Ranking minibinder variants against LptA

How can a small protein grip a stretch of β-sheet where polar backbone groups, greasy side chains and charges lie side by side? Hydrophobic surface is worth covering, but any polar group that gives up its water needs a new partner. That is the problem posed by this site on the lipopolysaccharide export system protein LptA from Succinivibrionaceae. Nothing here is measured in a lab: the structures are computed, and each outcome reflects how a prediction model rates the interface.

Target sequence: MLHIIQRARKINFLVLMMALASQSAFALKDDVEQPLNIVSKEQIADFESNKAIFIKDVVATQGSMELHADKAELSRNSSGELQEVKAYGRPATFKQKQDDGKIIHSQSSIIQYLPEKNLLVLIGRATIWQDNSHVDGERIEYNTVTKQLKASNENSQGGRVQSTFLPQELKK

Starting binder, 74 residues: SPDSFFDQQMARIKRVLKAVLDGEANNPETGMWVKIEEDEQDNVTVIVRTGGLLFIFPLSKKDFDRVVEEVKAQ

Predicted complex (target, then binder):
């Protein structure tokens, strides 16, 4: 079917197939196994400290995970593996596709991503929306692989976590 | 993958330093502005502006000299 003339059409098919596969691939999971890509207008790469700083219009992607921030700090461990991405915004935002194709999205002052732990930590007036419900707190933990939430108010600070459900979520 | 973020930034440093050594930096045709600053504590900072983007590479003097020698050997 696809010959020399269809290489141009194969490229168009590939783009279309990638779009269709993206819709199907949100169910394939393991965003954390995909390449991490970070773009920004300014960046500093410090090879001695194994750190990088991204400033202005920061966008980080990994599979279906997408993060927007004003500033991000990336660190590697001594083996050169990604240890942490710490992002700052007013607010910083995150989204990821769920297995059913719906989008989880969040906002907070700080987003800390720890890929070795499959952990995303939302800090500072954090809100995460899932379906027609949301969770508010000072600190919310989110597992990027299981796509499950834990909310906390920090052990010693006495803050509260609020869960808000829409009426239709309560009837389910 | 050899295309990790830090590997890609090292490749960028090498391309920039080659442009400096070849006299092509700060040339309107390349659209690349480069500044290299050295302090008294043996730190070198390579600053690159190109395409509306800013890249900053703090390096030790030792690492900077090593990369320069690697570029010269190409």
């Amino acid at each position: 079917m696809l010959h020399i003339i269809q290489r141009a059409r194969k490229i168009n098919f590939l783009v279309l197939m990638m779009a269709l596969a993206s819709q199907s691939a949100f169910a394939l999971k393991d965003d954390v196994e995909q390449p991490l890509n970070i773009v920004s207008k300014e960046q500093i790469a410090d090879f001695e400290s194994n750190k990088a700083i991204f400033i202005k219009d920061v966008v980080a992607t990994q599979g279906s995970m997408e993060l927007h921030a004003d500033k991000a700090e990336l660190s590697r461990n001594s083996s050169g593996e990604l240890q942490e991405v710490k992002a700052y915004g007013r607010p910083a935002t995150f989204k990821q596709k769920q297995d059913d194709g719906k989008i989880i999205h969040s906002q907070s002052s700080i987003i800390q991503y720890l890929p070795e732990k499959n952990l995303l930590v939302l800090i500072g007036r954090a809100t995460i929306w899932q379906d027609n419900s949301h969770v508010d707190g000072e600190r919310i933990e989110y597992n990027t692989v299981t796509k499950q939430l834990k909310a906390s108010n920090e052990n010693s600070q006495g803050g509260r976590v609020q869960s808000t459900f829409l009426p239709q979520e309560l009837k389910k | 993958s050899p295309d990790s973020f830090f590997d890609q930034q090292m490749a960028r440093i090498k391309r920039v330093l080659k442009a400096v050594l070849d006299g092509e930096a700060n040339n309107p045709e390349t659209g690349m502005w480069v500044k290299i600053e050295e302090d008294e504590q043996d730190n070198v900072t390579v600053i690159v502006r190109t395409g509306g983007l800013l890249f900053i590479f703090p390096l030790s003097k030792k690492d900077f000299d090593r990369v320069v020698e690697e570029v010269k050997a190409q």

The binder's third strand pairs with the target's backbone at K41, Q43 and A45, while its first helix lies across nearby side chains. Each candidate carries a binder mutation and is compared with the working design, the best sequence so far.

Q: What does F6D, in the first helix, do to the starting design?

A: It ranks worse and is dropped. Binder F6 nestles among target F47, N50, K51, L74 and R76, whereas the aspartate variant cannot be placed reliably. A short, charged side chain probably leaves that space unfilled and is costly to strip of water.

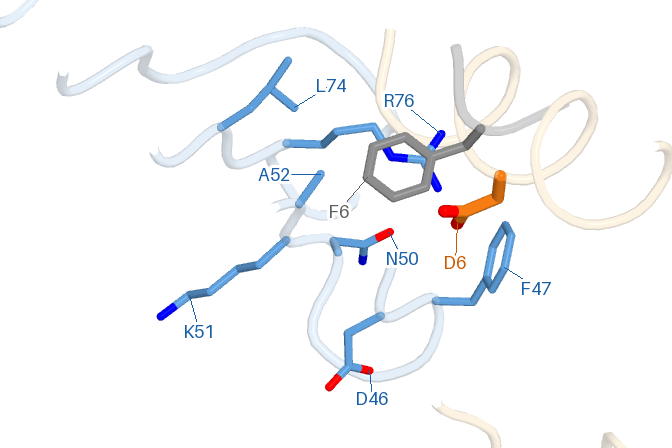
F6D laid onto the earlier pose, with the old side chain gray, the new one orange, and target residues including F47, L74 and R76 blue. Each close-up shows one of several predicted models, with close polar atoms joined by dashes; only those that persist from model to model count as bonds in the text.

Q: How does I13R, farther along the same helix, fare?

A: This candidate is a poorer predicted binder, so isoleucine stays. Binder I13 rests against target F47, and the arginine variant yields no trustworthy binding geometry. A long, charged side chain may be a poor substitute for compact hydrocarbon beside this ring.

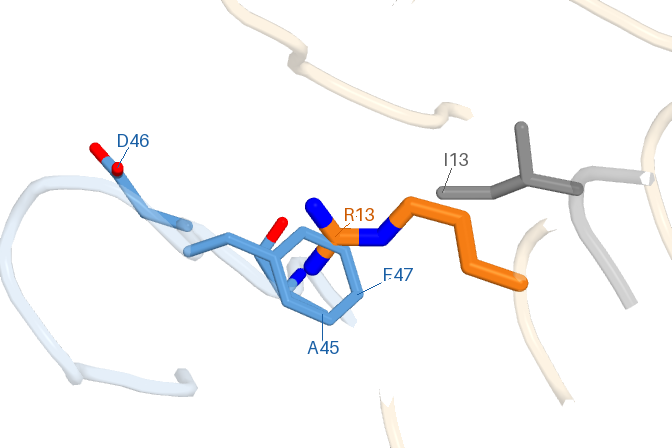
I13R laid onto the earlier pose, beside target A45, D46 and F47.

Q: What follows from P58K, in the third strand?

A: It ranks far better and becomes the working design. The proline touches target I44 and D46. Lysine keeps the D46 contact and forms backbone hydrogen bonds with target A45 and F47, although the I44 contact goes, as does that of binder F57 with target A45. Proline has no backbone NH to donate and restricts a strand's shape, so removing it probably lets the strand pairing extend.

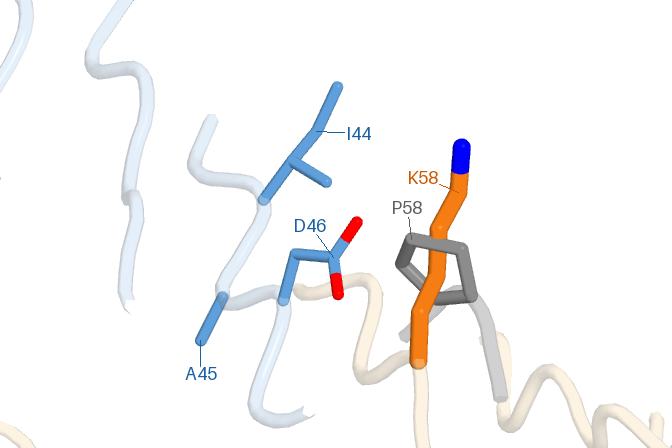
P58K with target I44, A45 and D46.

Q: Back in the first helix, what is the effect of F5V?

A: The mutation is computed to be favorable and is carried forward. Phenylalanine lies against target A52 and F54, while valine meets L36, I38, F54 and L74. Binder Q8 also gains a hydrogen bond to target N37. The smaller, branched side chain may let the helix settle more snugly onto this hydrophobic patch.

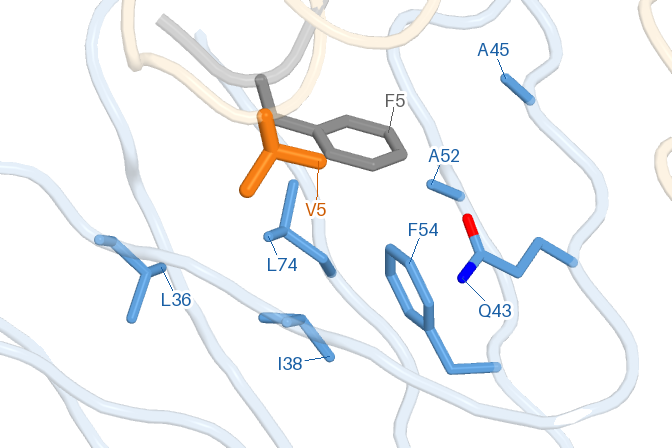
F5V among target residues including L36, I38, A52, F54 and L74.

Q: How does K58F, which swaps a charge for a ring, compare?

A: It ranks about the same, and lysine stays. Both residues make backbone hydrogen bonds to target A45 and F47 and lean on D46. This suggests that lysine's positive charge contributes little, even beside an aspartate.

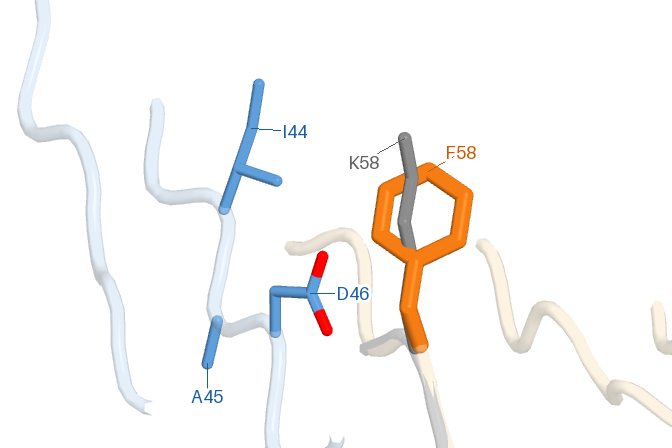
K58F with target I44, A45 and D46.

Q: What happens when F6Y adds a hydroxyl in the first helix?

A: Predicted binding is essentially unchanged, and phenylalanine is retained. Tyrosine keeps target F47 and R76 but gives up N50, K51 and L74. Binder V5 loses target F54, and binder Q9 loses a hydrogen bond to target Q43, while binder F57 gains contact with target A45 and F47. These shifts may offset one another, with an aromatic ring supplying what aspartate cannot.

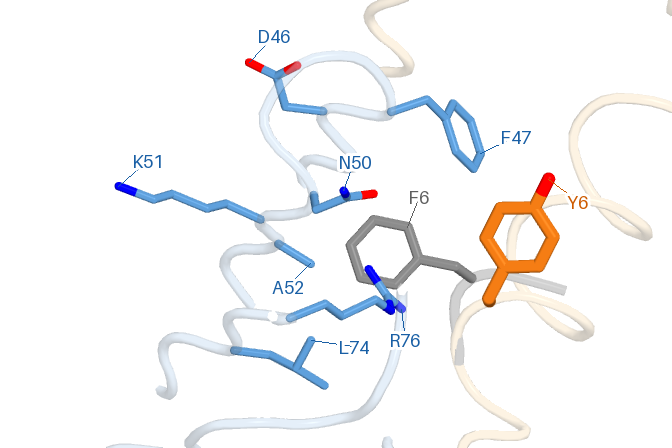
F6Y among target residues including F47, N50, K51, L74 and R76.

Q: Where does L59F, in the third strand, place?

A: Roughly level with the working design, which keeps leucine. Either side chain sits against target F47. With phenylalanine, binder Q9 and I13 lose touch with that ring, and binder S60 loses a backbone hydrogen bond to target E48. A larger nonpolar group appears tolerable but adds no net benefit.

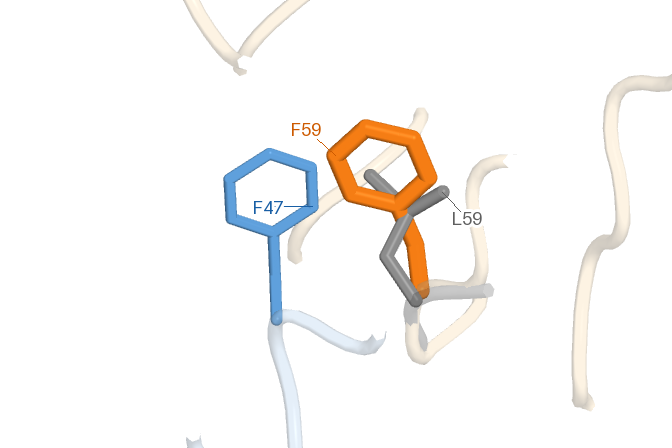
L59F beside target F47, with the old binder laid onto the new pose.

Q: What does K58H do in the third strand?

A: It is computed to be neutral and is not adopted. Histidine reproduces lysine's backbone bonds to target A45 and F47 and its contact with D46, as expected if the main chain does the work here.

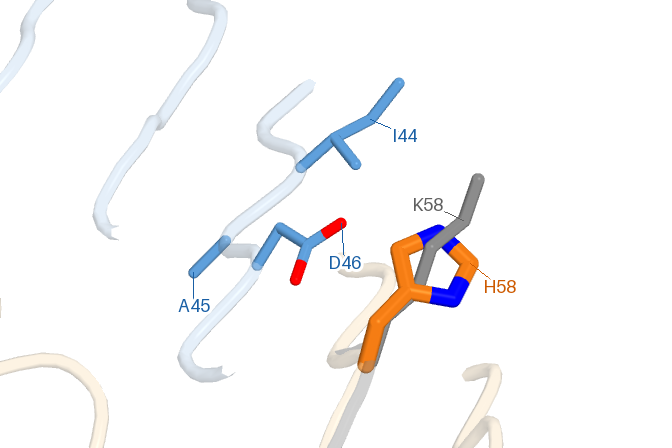
K58H with target I44, A45 and D46.

Q: And K58R, which exchanges one positive group for another?

A: The ranking hardly moves, so lysine remains. Arginine can offer more side-chain hydrogen bonds, yet it shows the same backbone pairing with target A45 and F47 and the same contact with D46.

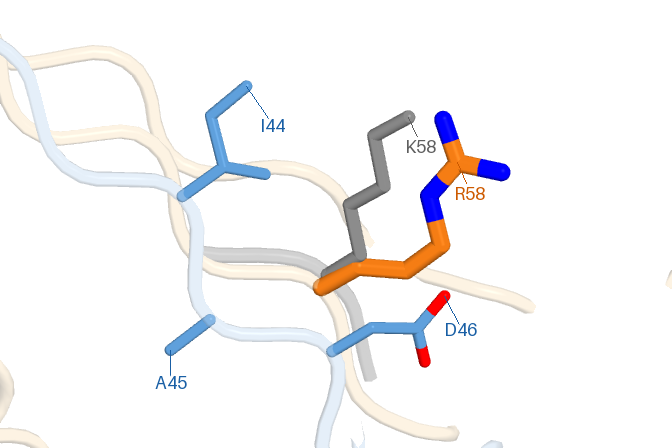
K58R with target I44, A45 and D46.

Q: What comes of D63R, a charge reversal in the second helix?

A: This candidate is predicted to bind more tightly and becomes the working design. The aspartate holds a negative charge near target E48, itself negative. Arginine instead forms a salt bridge with E48 and lies against target F47, while binder S60 gains packing against E48. Relief of repulsion, new attraction and added packing could all contribute, and this mutation does not separate them.

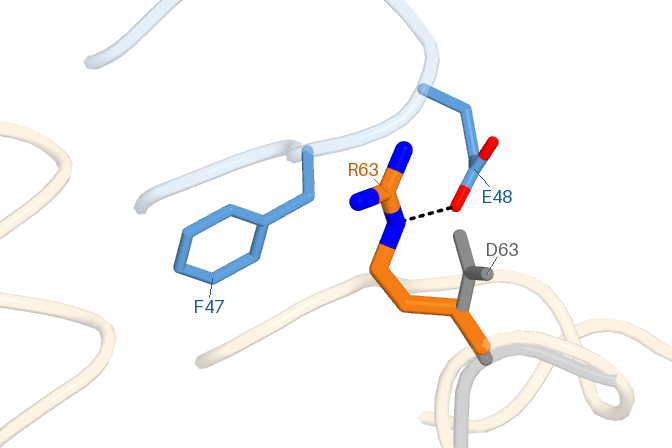
D63R with target F47 and E48.

Q: How does D3N, in the loop near the binder's N-terminus, fare?

A: It ranks much the same and is left behind. Aspartate has no consistent partner on the target. Asparagine touches target P35, while binder F6 loses a contact with target A52. This peripheral position seems to matter little.

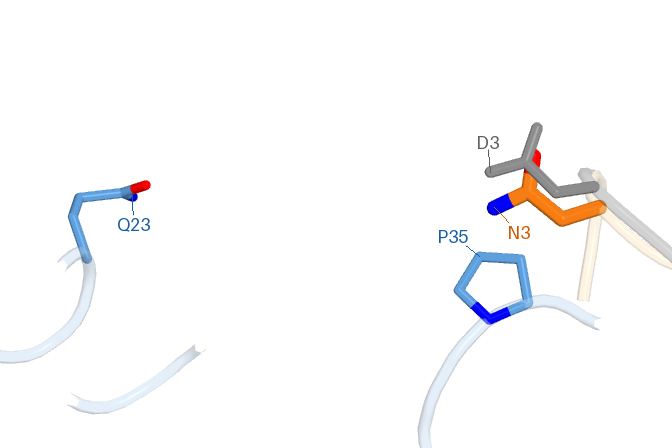
D3N with target Q23 and P35.

Q: What is the result of Q9M, in the first helix?

A: There is no clear change in predicted binding, so glutamine stays. It hydrogen-bonds to target Q43 and touches A45 and F47, whereas methionine contacts A45, A52 and F54. Binder F6 again loses target A52. New hydrophobic packing may roughly repay the lost interactions.

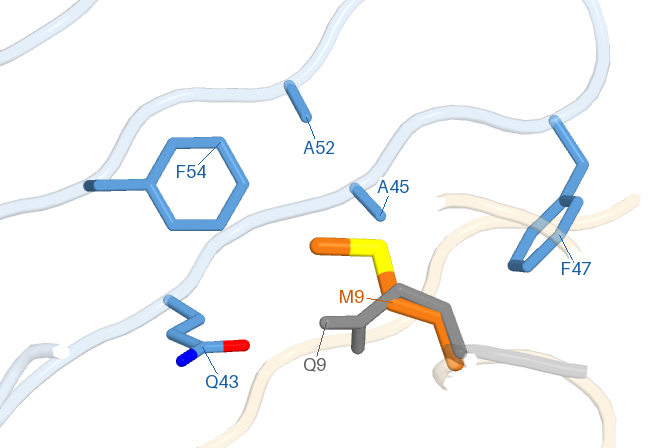
Q9M with target Q43, A45, F47, A52 and F54.

Q: How does L59N, in the third strand, compare?

A: It is predicted to bind more weakly and is set aside. Leucine sits against target F47, but asparagine only grazes F47 and E48. Binder K58 gains contact with target I44, and binder R63 a hydrogen bond to the backbone of target F47, yet these apparently cannot replace nonpolar cover for the ring.

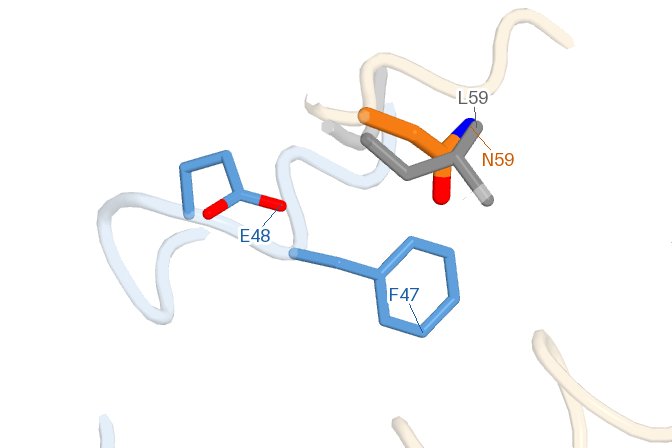
L59N with target F47 and E48.

Q: What does K58R do now that the binder carries R63?

A: Once more it ranks about level, and lysine is kept. The backbone bonds to target A45 and F47 and the contact with D46 all persist, which again points to the main chain.

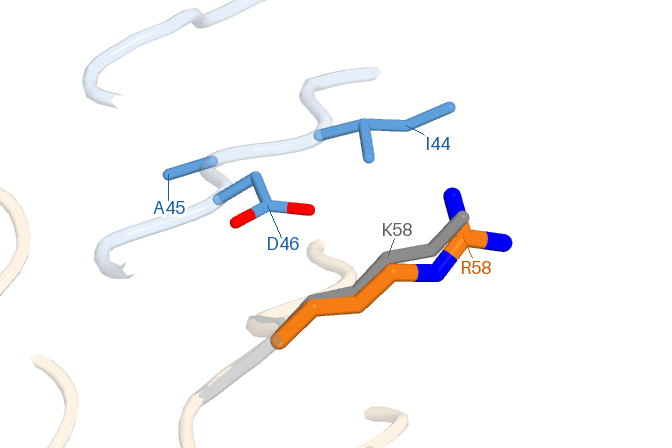
K58R beside target I44, A45 and D46, with the old binder laid onto the new pose.

Q: What is the effect of L59Y, in the same strand?

A: It is computed to be unfavorable, so leucine stays. Tyrosine, like leucine, contacts target F47. Binder R63 gains a hydrogen bond to that residue's backbone, and binder Q9 loses contact with it. Since Q9 also loses this contact in the neutral L59F, the contacts do not explain the result. The polar hydroxyl may be responsible, but L59F is assessed without R63, so the comparison is imperfect.

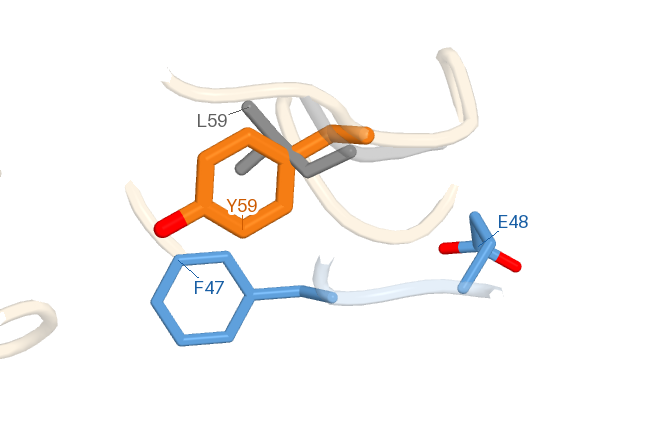
L59Y with target F47 and E48.

The best design overall is F5V+P58K+D63R. It ranks far better than the start, and its interface is predicted with confidence.

Final sequence: SPDSVFDQQMARIKRVLKAVLDGEANNPETGMWVKIEEDEQDNVTVIVRTGGLLFIFKLSKKRFDRVVEEVKAQ

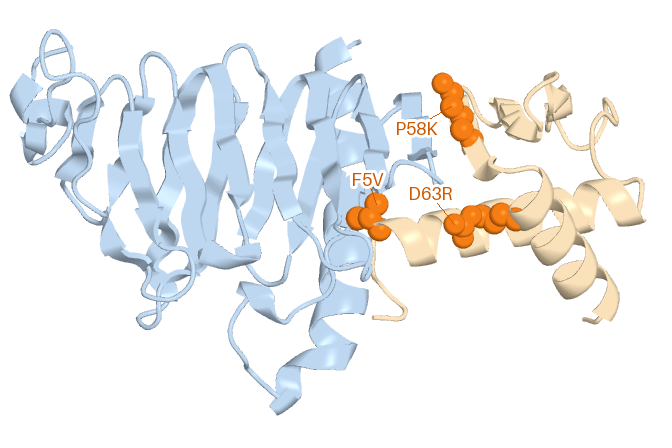
The whole final complex, with the target pale blue, the binder pale orange and the side chains of F5V+P58K+D63R as orange spheres.

Against this target, the predictions favor a binder strand that pairs with the target's backbone from K41 to F47, through binder positions 54, 56 and 58. Position 58 appears to need a backbone NH more than any particular side chain: lysine, arginine, histidine and phenylalanine rank alike, while proline is the residue to avoid.

They also favor hydrophobic company for target F47, supplied by an aromatic ring at binder position 6, methionine at 10 and leucine at 59, where phenylalanine is tolerated. Isoleucine is preferred to arginine at 13. Aspartate at 6 and asparagine or tyrosine at 59 are best avoided. At binder position 5, compact valine suits the patch around target L36, I38 and L74 better than phenylalanine, while position 9 accepts glutamine or methionine. Beside target E48, which binder S60 hydrogen-bonds, the predictions favor positively charged arginine over aspartate at binder position 63.